# Fitting an antibody to a RiboL-PSP-HEPN domain protein

Let us begin with the surface the binder came to cover: a stretch of helix and the loop after it, on a RiboL-PSP-HEPN domain-containing protein from Bacteroidota. The binder was an antibody Fv, numbered sequentially along each chain.

Target: MASNNFAHDSFINNIASVDSLLSIHKILIQTFPLLKNQADELLRAVIVLSVSALDNYLHDFYRTEIVEGFLGTGNFNVKFDKIKISVQLIKDLENAFSDDQKRKFLHDEVRKMQKTESFQSQRSIENIFEVINIKNIWSKLEGIMHVDAKKIKDELSLIIDRRNKISHESDWDYFNQRKNLIDAEEVNAVVRFVETFANAVNVITP

Starting antibody: VH: QVQLQQSGPELVRPGVSVKISCKGSGYTFTGYLLHWVKQSHAESLEWIGVILPALGLTNYNQKFKDKATMTVDISSSTAYLELARLTSEDSAIYYCARQGNTRPTYEYWGQGTLVTVSS VL: DIVMTQTPKFLLVSAGDKVTITCKASQSIEDDLTWYQQKPGQSPKLLIYYASNRNTGVPDRFTGSGYGTDFTFTISTVQAEDLAVYFCQQTYSTPMTFGGGTKVEIK

A model of the two together, with the target as the first chain:
């Protein structure tokens, strides 16, 4: 109930859906090879959905740690001087009947704060962990993932840049006058990286 | 209770065409690939082709491209295999088979339609 | 076209014997290999997909293995009800192609 396992379980379900799209892509190109260009659009969707799964996970993780930190049941010392709350929340908490009702009020407040945020940059990810009093998050991830911290940051940036090209520029390559090349092995590597990253974050938050 | 019910045996003369049906039930007909397979004898299976019913999109084994025509009637959830200019080499059992969406396997097969070409 | 060479063509065995059937592809098909069973007078039935995964409801005595070009299908302790023709099929690229089949008879 008070653990971050809900966020991680939701992430795992989202990745399973993404993997199903990769399976469908394989069937399409094996059965109807003349549709390769159309089938490759599923690969672009997989990149977008993988980034969305990570972003949702980080939002769920952050919200859980803030809520449980406030209630004194969390895993980390939350830095509340970095968090703004409404006067209405204070009144609602004073009138709450149970810790479950308090969780609902806190959850709703943090969710409102998160509506304009995305966790898709090095700095935005660092900010999440600063609020829960974790410094050197990239160093901790390096130790768990067994991948150099710079390489983790670089790979994440490349994935997000590709998602942005797909979402905002139709994945267009101006010099070659076609969409950027894409293949299933490259995209599977993106999914595996996102999965490994989220699993490593989950290890830090037992 | 997915079922594929095929039309009955055909006894035909050389040079004539035949049209075999395969009615799907117990599932959304347009949501699955349908394959046709020829069995000339107990140890001879040959892939004829595949159709995506929602679009009428086909891919034929080149061996059968001038012999076989695959079509569907979505309103009756029925697929058809038409075999043209029949010869004794076309005498066989013909199966329809439904593929799953995430695996390249034929999980459901029709009962088969025997086509006999005799002079 | 990818040629699937299946051996042996015929096996006569006693109940309880181990049956081994081999399927060899003319080029790598990775693990895109499926095994079917066809009992007398029946349509083919899916047993094994992606070389080694049993379909739902398939008994444990049926196993498959292999990757690339060489694939093996095994019945560990054959039963009277296993009398059938067994086929491999590659689904790596069109045209999808079948092995020549193996007839298994029980004496």
């Amino acid at each position: 109930m008070a653990s971050n396992n809900f966020a991680h379980d939701s992430f795992i379900n989202n990745i399973a859906s993404v993997d199903s799209l990769l399976s469908i892509h394989k069937i399409l190109i094996q059965t109807f090879p003349l549709l390769k260009n159309q089938a490759d659009e599923l690969l672009r969707a997989v990149i977008v959905l993988s980034v969305s799964a990570l972003d949702n996970y980080l939002h769920d993780f952050y919200r859980t740690e803030i809520v449980e930190g406030f209630l004194g049941t969390g895993n980390f010392n939350v830095k509340f001087d970095k968090i703004k709350i409404s006067v209405q929340l204070i009144k609602d908490l004073e009138n709450a009947f149970s810790d479950d009702q308090k969780r609902k009020f806190l959850h709703d407040e943090v969710r409102k704060m998160q509506k304009t945020e995305s966790f898709q940059s090095q700095r935005s990810i660092e900010n999440i962990f600063e609020v829960i009093n974790i410094k050197n998050i990239w160093s901790k991830l390096e130790g768990i993932m067994h991948v150099d911290a710079k390489k983790i940051k670089d790979e994440l940036s490349l994935i997000i840049d590709r998602r942005n090209k797909i979402s905002h520029e139709s994945d267009w390559d101006y010099f070659n006058q076609r969409k950027n090349l894409i293949d299933a092995e490259e995209v599977n590597a993106v999914v595996r990286f996102v999965e490994t990253f989220a699993n490593a974050v989950n290890v830090i938050t037992p | 209770q997915v079922q594929l019910q095929q039309s009955g045996p055909e006894l035909v003369r050389p040079g004539v065409s035949v049209k075999i049906s395969c009615k799907g039930s117990g599932y959304t007909f347009t949501g699955y690939l349908l394959h046709w397979v020829k069995q000339s004898h107990a140890e001879s299976l040959e892939w004829i082709g595949v159709i995506l019913p929602a679009l009428g999109l086909t891919n034929y084994n080149q061996k059968f491209k001038d012999k076989a025509t695959m079509t569907v009637d979505i309103s009756s959830s029925t697929a058809y295999l038409e075999l043209a200019r029949l010869t004794s080499e076309d005498s066989a059992i013909y199966y329809c088979a439904r593929q799953g969406n995430t695996r390249p396997t034929y999980e459901y097969w029709g009962q088969g339609t025997l086509v006999t070409v005799s002079s | 076209d990818i040629v699937m060479t299946q051996t042996p063509k015929f096996l006569l065995v006693s109940a309880g014997d181990k049956v081994t059937i081999t399927c060899k592809a003319s080029q790598s098909i990775e693990d895109d290999l499926t095994w079917y069973q066809q009992k007398p007078g029946q349509s083919p039935k899916l047993l094994i997909y992606y070389a080694s995964n049993r379909n739902t409801g398939v008994p444990d005595r049926f196993t498959g293995s292999g990757y690339g070009t060489d694939f093996t299908f095994t019945i560990s302790t054959v039963q009277a009800e296993d009398l059938a023709v067994y086929f491999c099929q590659q689904t790596y690229s069109t045209p999808m192609t079948f092995g020549g089949g193996t007839k298994v008879e029980i004496k």

The target's helix presented Ser20, Ser23, Ile24, Lys26, Ile27, Gln30 and Thr31, and its loop Phe32, Pro33 and Leu35. Every structure and binding outcome here came from a predictive model, and none was measured. Each round was compared with the best design so far, the parent. Binder residues are marked heavy or light.

## 1. Light T91L

The first swap replaced polar light Thr91, in CDR-L3, with leucine. The starting antibody had no reliable placement on the target, so the threonine had no known partner. The variant came out behind in the prediction and was dropped. It too was unplaced, leaving no contacts to explain why.

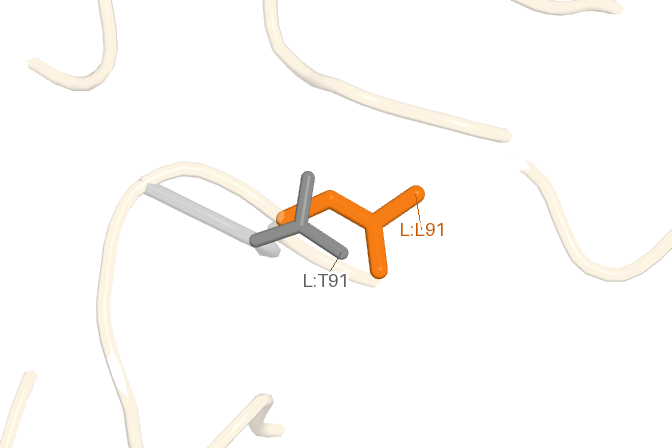
Light T91L, with no target residue near enough to draw; close-ups show old side chains in gray, new ones in orange and target residues in blue. Dashes in these pictures mark polar contacts in a single prediction; the text goes by what most predictions agree on, which may be fewer bonds.

## 2. Light T94V

Here light Thr94, also without a known partner, traded its hydroxyl for a methyl. The swap was predicted to be neutral, and the parent stayed. Valine did rest against target Thr31 and Pro33, a plausible nonpolar fit that brought no clear gain.

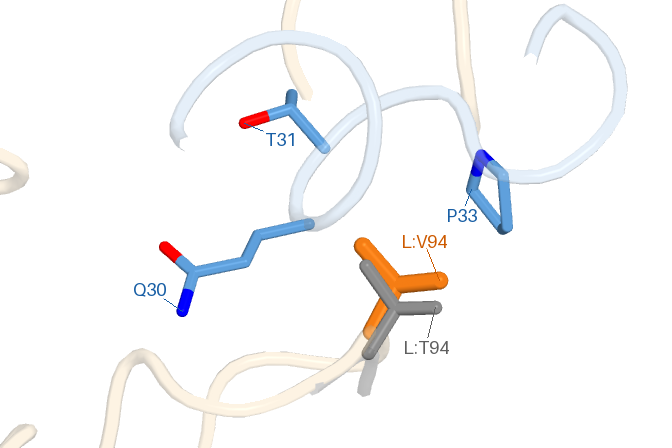
Light T94V with target Gln30, Thr31 and Pro33.

## 3. Heavy T58E, light Y92K and S93G

This round put a negative charge in CDR-H2, and a positive charge and a glycine in CDR-L3, all at positions lacking assigned contacts. The prediction put the set behind, and it was discarded. No dependable pose emerged to show why.

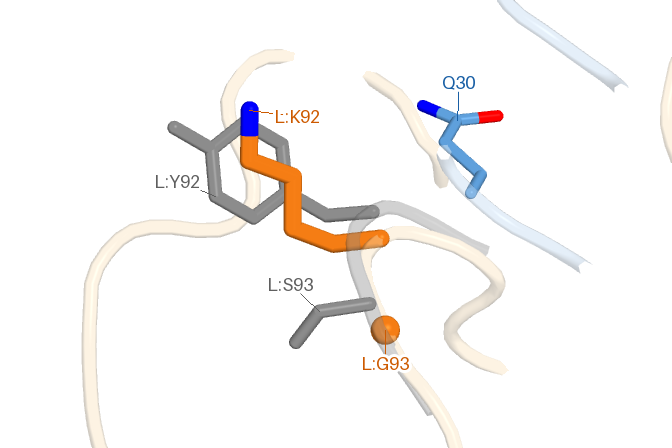
Light Y92K and S93G with target Gln30.

## 4. Heavy L33I and Q99R, light D31S

Next came a reshaped leucine in CDR-H1, an arginine in CDR-H3 and one fewer acid in CDR-L1, again with no known partners. Together they were predicted to be deleterious and were dropped. The pose stayed uncertain, as did the cause.

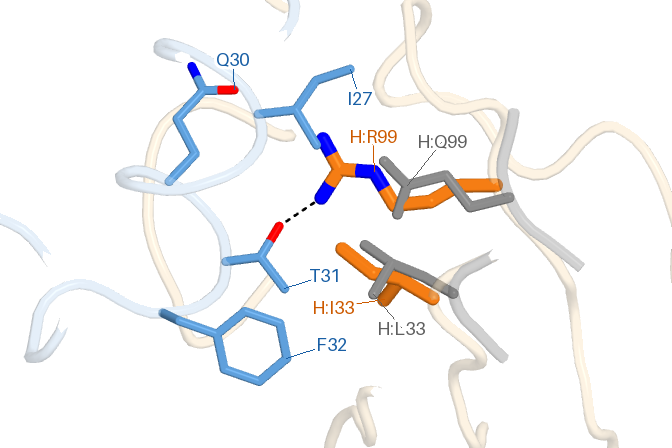
Heavy L33I and Q99R with target Ile27, Gln30, Thr31 and Phe32.

## 5. Light I29V

Light Ile29, in CDR-L1 and with no established contact, lost one carbon. The prediction came out about level, so the parent remained. This small trim left the antibody unplaced.

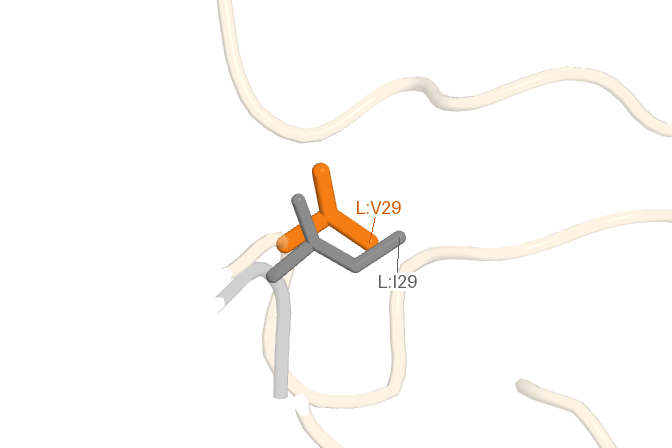
Light I29V, with no target residue within drawing range.

## 6. Heavy L33W and N101Y, light S93D

Aromatics entered CDR-H1 and CDR-H3, and an acid entered CDR-L3, replacing residues of unknown contact. This variant fell behind in the prediction and was set aside. The rings brought no trustworthy pose that could explain the loss.

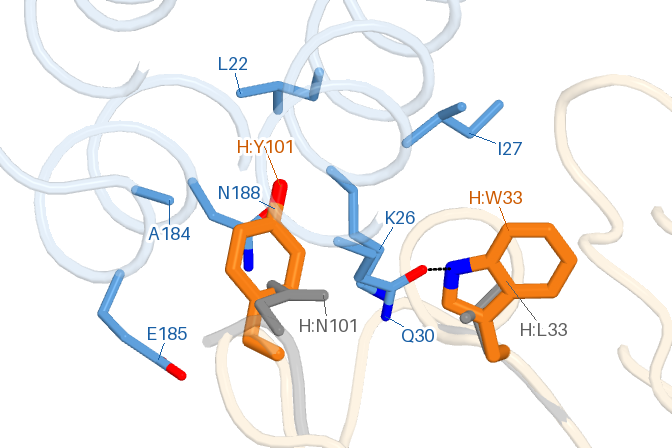
Heavy N101Y and L33W, with the old binder overlaid on the new pose, near target Leu22, Lys26, Ile27, Gln30 and Glu185.

## 7. Heavy N101V, light S93F and T94F

Three polar residues in the CDR3 loops, none with a known partner, became hydrophobic. The predicted effect was deleterious, and the parent stood. Added nonpolar surface did not settle the pose here.

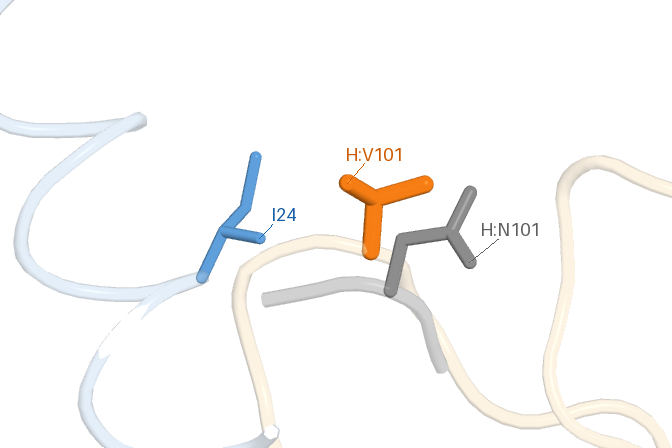
Heavy N101V with target Ile24.

## 8. Heavy L57W, T58W and R103Y

Now CDR-H2 received adjacent tryptophans and CDR-H3 exchanged arginine for tyrosine, still without contacts to go on. The trio trailed the parent in the prediction and was dropped. Its placement was too doubtful to suggest a reason.

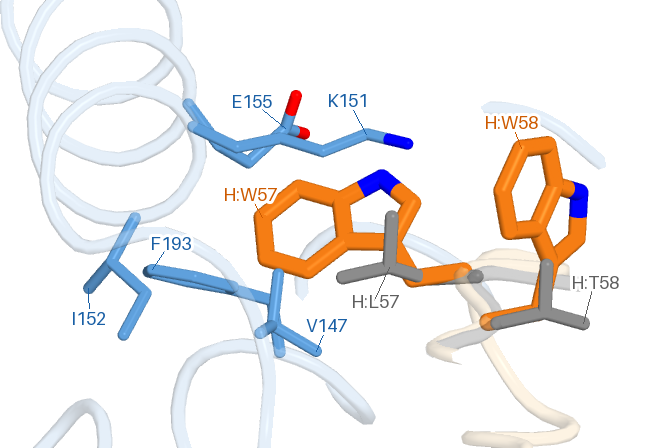
Heavy L57W and T58W, with the old binder overlaid on the new pose, near target Val147, Lys151, Ile152, Glu155 and Phe193.

## 9. Heavy L33Y, V50I and L57I

These swaps enlarged or reshaped aliphatic side chains in CDR-H1 and CDR-H2 whose partners were unknown. They were predicted to be deleterious and went no further. Again, no reliable interface accounted for it.

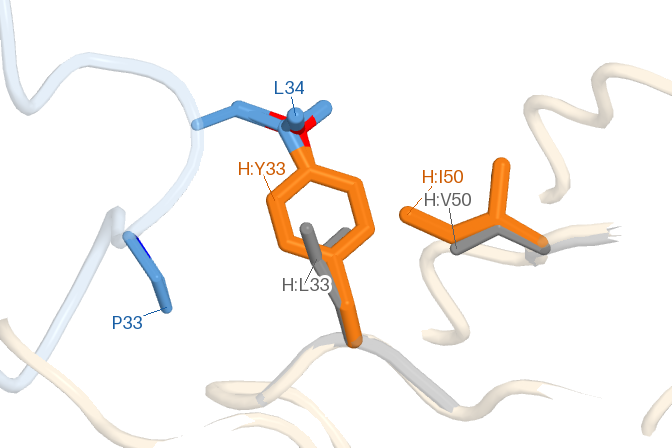
Heavy L33Y and V50I, with the old binder overlaid on the new pose, near target Pro33 and Leu34.

## 10. Heavy L55I, N101L and P104S

CDR-H2 took an isoleucine, while CDR-H3 gained a leucine and lost a proline; none of the old residues had assigned contacts. The variant came out far ahead in the prediction and became the parent.

Now we had a pose. Heavy Leu101 grazed target Ser23, Ile24 and Ile27, heavy Ser104 brushed Ile27 and Gln30, and heavy Ile55 made no lasting contact. Perhaps leucine suited the helix's isoleucines while serine relaxed the loop. But the contacts were faint, and tyrosine and valine at heavy 101 had appeared in losing sets, so hydrophobicity alone was no explanation.

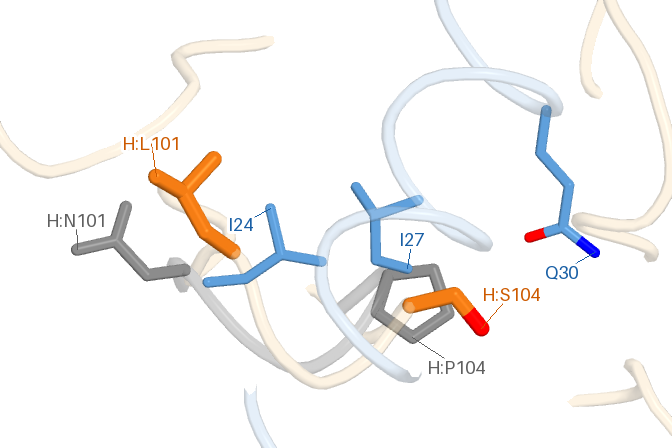
Heavy N101L and P104S with target Ile24, Ile27 and Gln30.

## 11. Heavy L33Q, G100L and T102D

In the new parent, heavy Leu33 lay against target Phe32, heavy Gly100 skimmed Ile27, and heavy Thr102 met Ser23 and Ile24. Glutamine, leucine and aspartate in their places were predicted to be strongly deleterious and were rejected.

The reliable pose vanished. An amide and a charge beside hydrophobic partners may have been costly, as may the bulk replacing glycine.

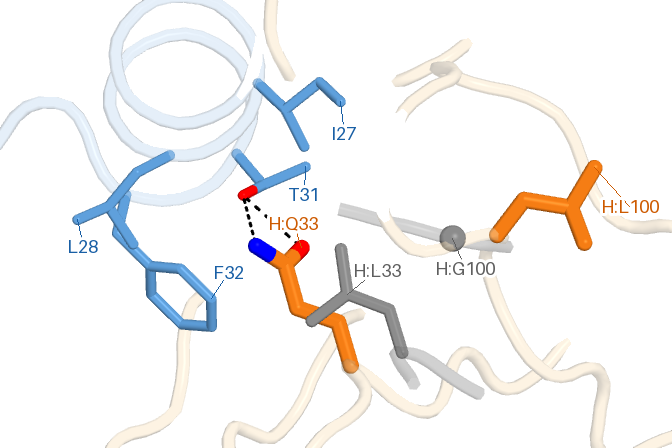
Heavy L33Q and G100L with target Ile27, Leu28, Thr31 and Phe32.

## 12. Heavy G100P, light Y92K and T94V

Heavy Gly100 lightly touched target Ile27, light Tyr92 grazed Gln30, and light Thr94 leaned on Thr31. With proline, lysine and valine there, the design came out ahead in the prediction, and all three were kept.

Light Val94 nestled against target Thr31 and Pro33, and its backbone hydrogen-bonded to that of Gln30. Light Lys92 only brushed Gln30, and heavy Pro100 had no steady partner. Elsewhere, heavy Ser104 gained a hydrogen bond to Gln30, while heavy Leu52 left Phe32. Valine's fit may have helped, though it had been neutral alone in the starting antibody, so credit stayed with the set.

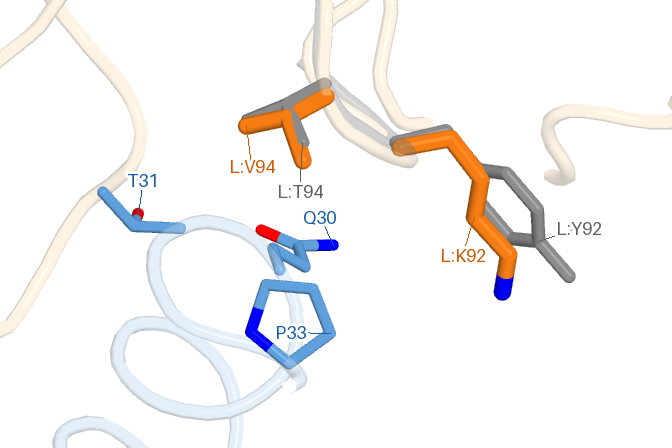
Light T94V and Y92K with target Gln30, Thr31 and Pro33.

## 13. Light M96F

Light Met96, in CDR-L3, just reached target Gln30 and Thr31. Phenylalanine there was predicted to be beneficial and was carried forward.

The ring settled against target Thr31, and heavy Leu52 regained Phe32, though heavy Ser104 lost its bond to Gln30. This swap came alone, so the gain was its own. A broad, rigid ring probably covered the threonine better than a flexible chain did.

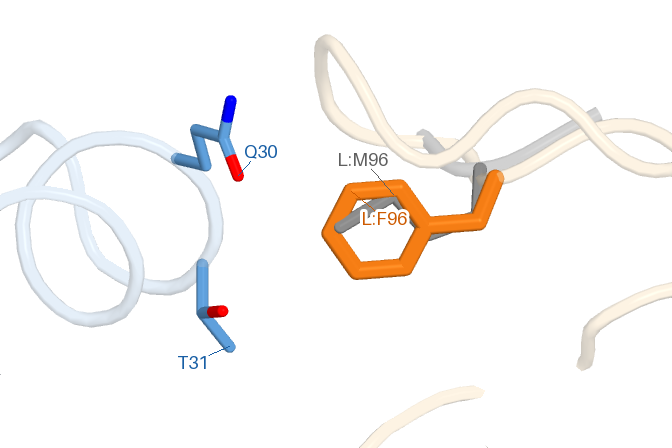
Light M96F with target Gln30 and Thr31.

## 14. Heavy L33V and L52I, light D31R

Heavy Leu33 and Leu52 both pressed on target Phe32, and light Asp31 grazed Lys26. Shortening the first, reshaping the second and reversing the charge of the third left the design far behind in the prediction. The parent stayed.

Heavy Ile52 still met Phe32, but heavy Val33 and light Arg31 held no steady contact. Valine may have been too short, and arginine may have been repelled by the lysine.

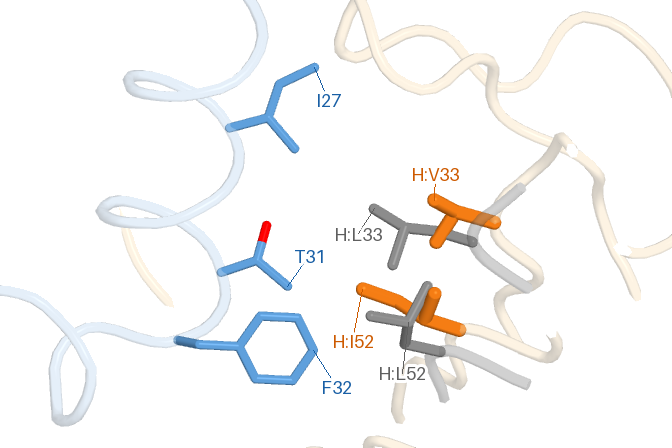
Heavy L33V and L52I with target Ile27, Thr31 and Phe32.

## 15. Heavy L101W, light K92D and F96L

Heavy Leu101 skimmed target Ser23, Ile24 and Ile27, light Lys92 brushed Gln30, and light Phe96 covered Thr31. Tryptophan, aspartate and leucine were predicted to be heavily deleterious and were discarded.

Heavy Trp101 spread over target Ile24, Ile27 and Leu28. Heavy Trp101 and Thr102 made backbone-mediated hydrogen bonds with Ser23, and heavy Ser104 bonded to Gln30. But light Leu96, like light Asp92, merely grazed Gln30. Heavy Leu33 moved from Phe32 to Ile27, heavy Val50 lost Thr31, and heavy Leu57 lost Leu35. Gains along the helix apparently failed to repay losses around the loop.

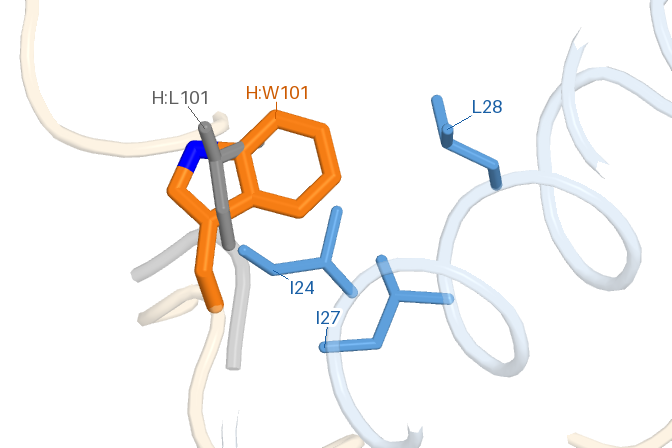
Heavy L101W with target Ile24, Ile27 and Leu28.

## 16. Heavy L33F and T102N, light D32W

Heavy Leu33 touched target Phe32, and heavy Thr102 sat against Ile24. Light Asp32 formed a salt bridge with Lys26 and a hydrogen bond with Gln30. Swapping in phenylalanine, asparagine and tryptophan put the variant behind in the prediction, and it was dropped.

Heavy Phe33 reached target Ile27, Leu28 and Phe32. Heavy Asn102 kept Ile24 and bonded to Ser20, while heavy Leu101 closed on Ile24. Light Trp32 lay across Lys26, Ile27 and Gln30 without the aspartate's polar bonds, whose loss may have outweighed the extra packing.

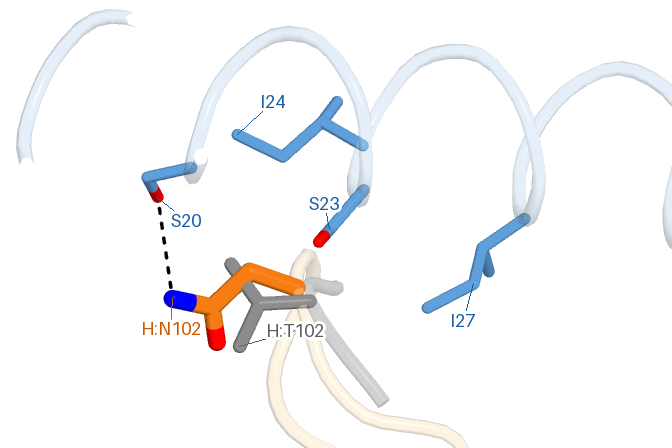
Heavy T102N with target Ser20, Ser23, Ile24 and Ile27.

## What this target wanted

The best design came from round 13 and carried heavy L55I, G100P, N101L and P104S with light Y92K, T94V and M96F. It finished far ahead of the start in the prediction, with a moderately confident interface.

Final antibody: VH: QVQLQQSGPELVRPGVSVKISCKGSGYTFTGYLLHWVKQSHAESLEWIGVILPAIGLTNYNQKFKDKATMTVDISSSTAYLELARLTSEDSAIYYCARQPLTRSTYEYWGQGTLVTVSS VL: DIVMTQTPKFLLVSAGDKVTITCKASQSIEDDLTWYQQKPGQSPKLLIYYASNRNTGVPDRFTGSGYGTDFTFTISTVQAEDLAVYFCQQTKSVPFTFGGGTKVEIK

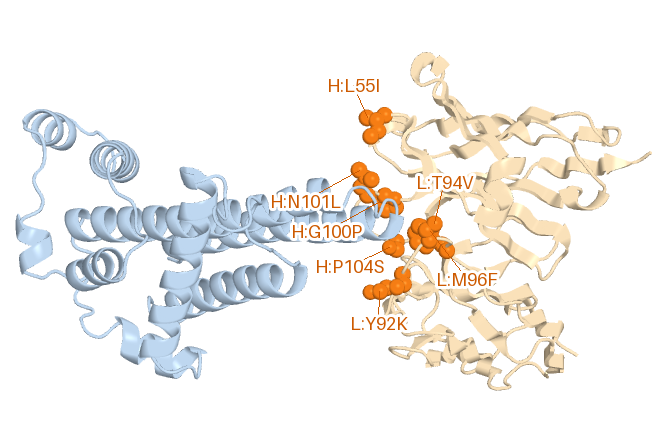
The whole final complex, with the target pale blue, the binder pale orange and side chains that differ from the start as orange spheres.

The predictions favored nonpolar cover where the helix met the loop. Heavy Leu33, Val50, Leu52 and Leu57 surrounded target Phe32, with Leu57 also reaching Leu35. Target Thr31 was covered by heavy Val50, light Val94 and light Phe96, whose ring was the only gain traced to one swap. Heavy Asn59 bonded to the Thr31 backbone and also touched Phe32.

Along the helix, they favored an acid at light 32 for target Lys26 and Gln30, a small uncharged residue at heavy 102 against Ile24, and a CDR-H3 carrying Leu101 and Ser104.

Grouped swaps made the warnings tentative. Still, the predictions went against every set that replaced heavy Leu33, and against those that put an acid beside target Ile24, made light 31 positive or removed the salt bridge. They also disfavored large aromatics that added helix contacts while the hold on target Thr31 and Phe32 slipped.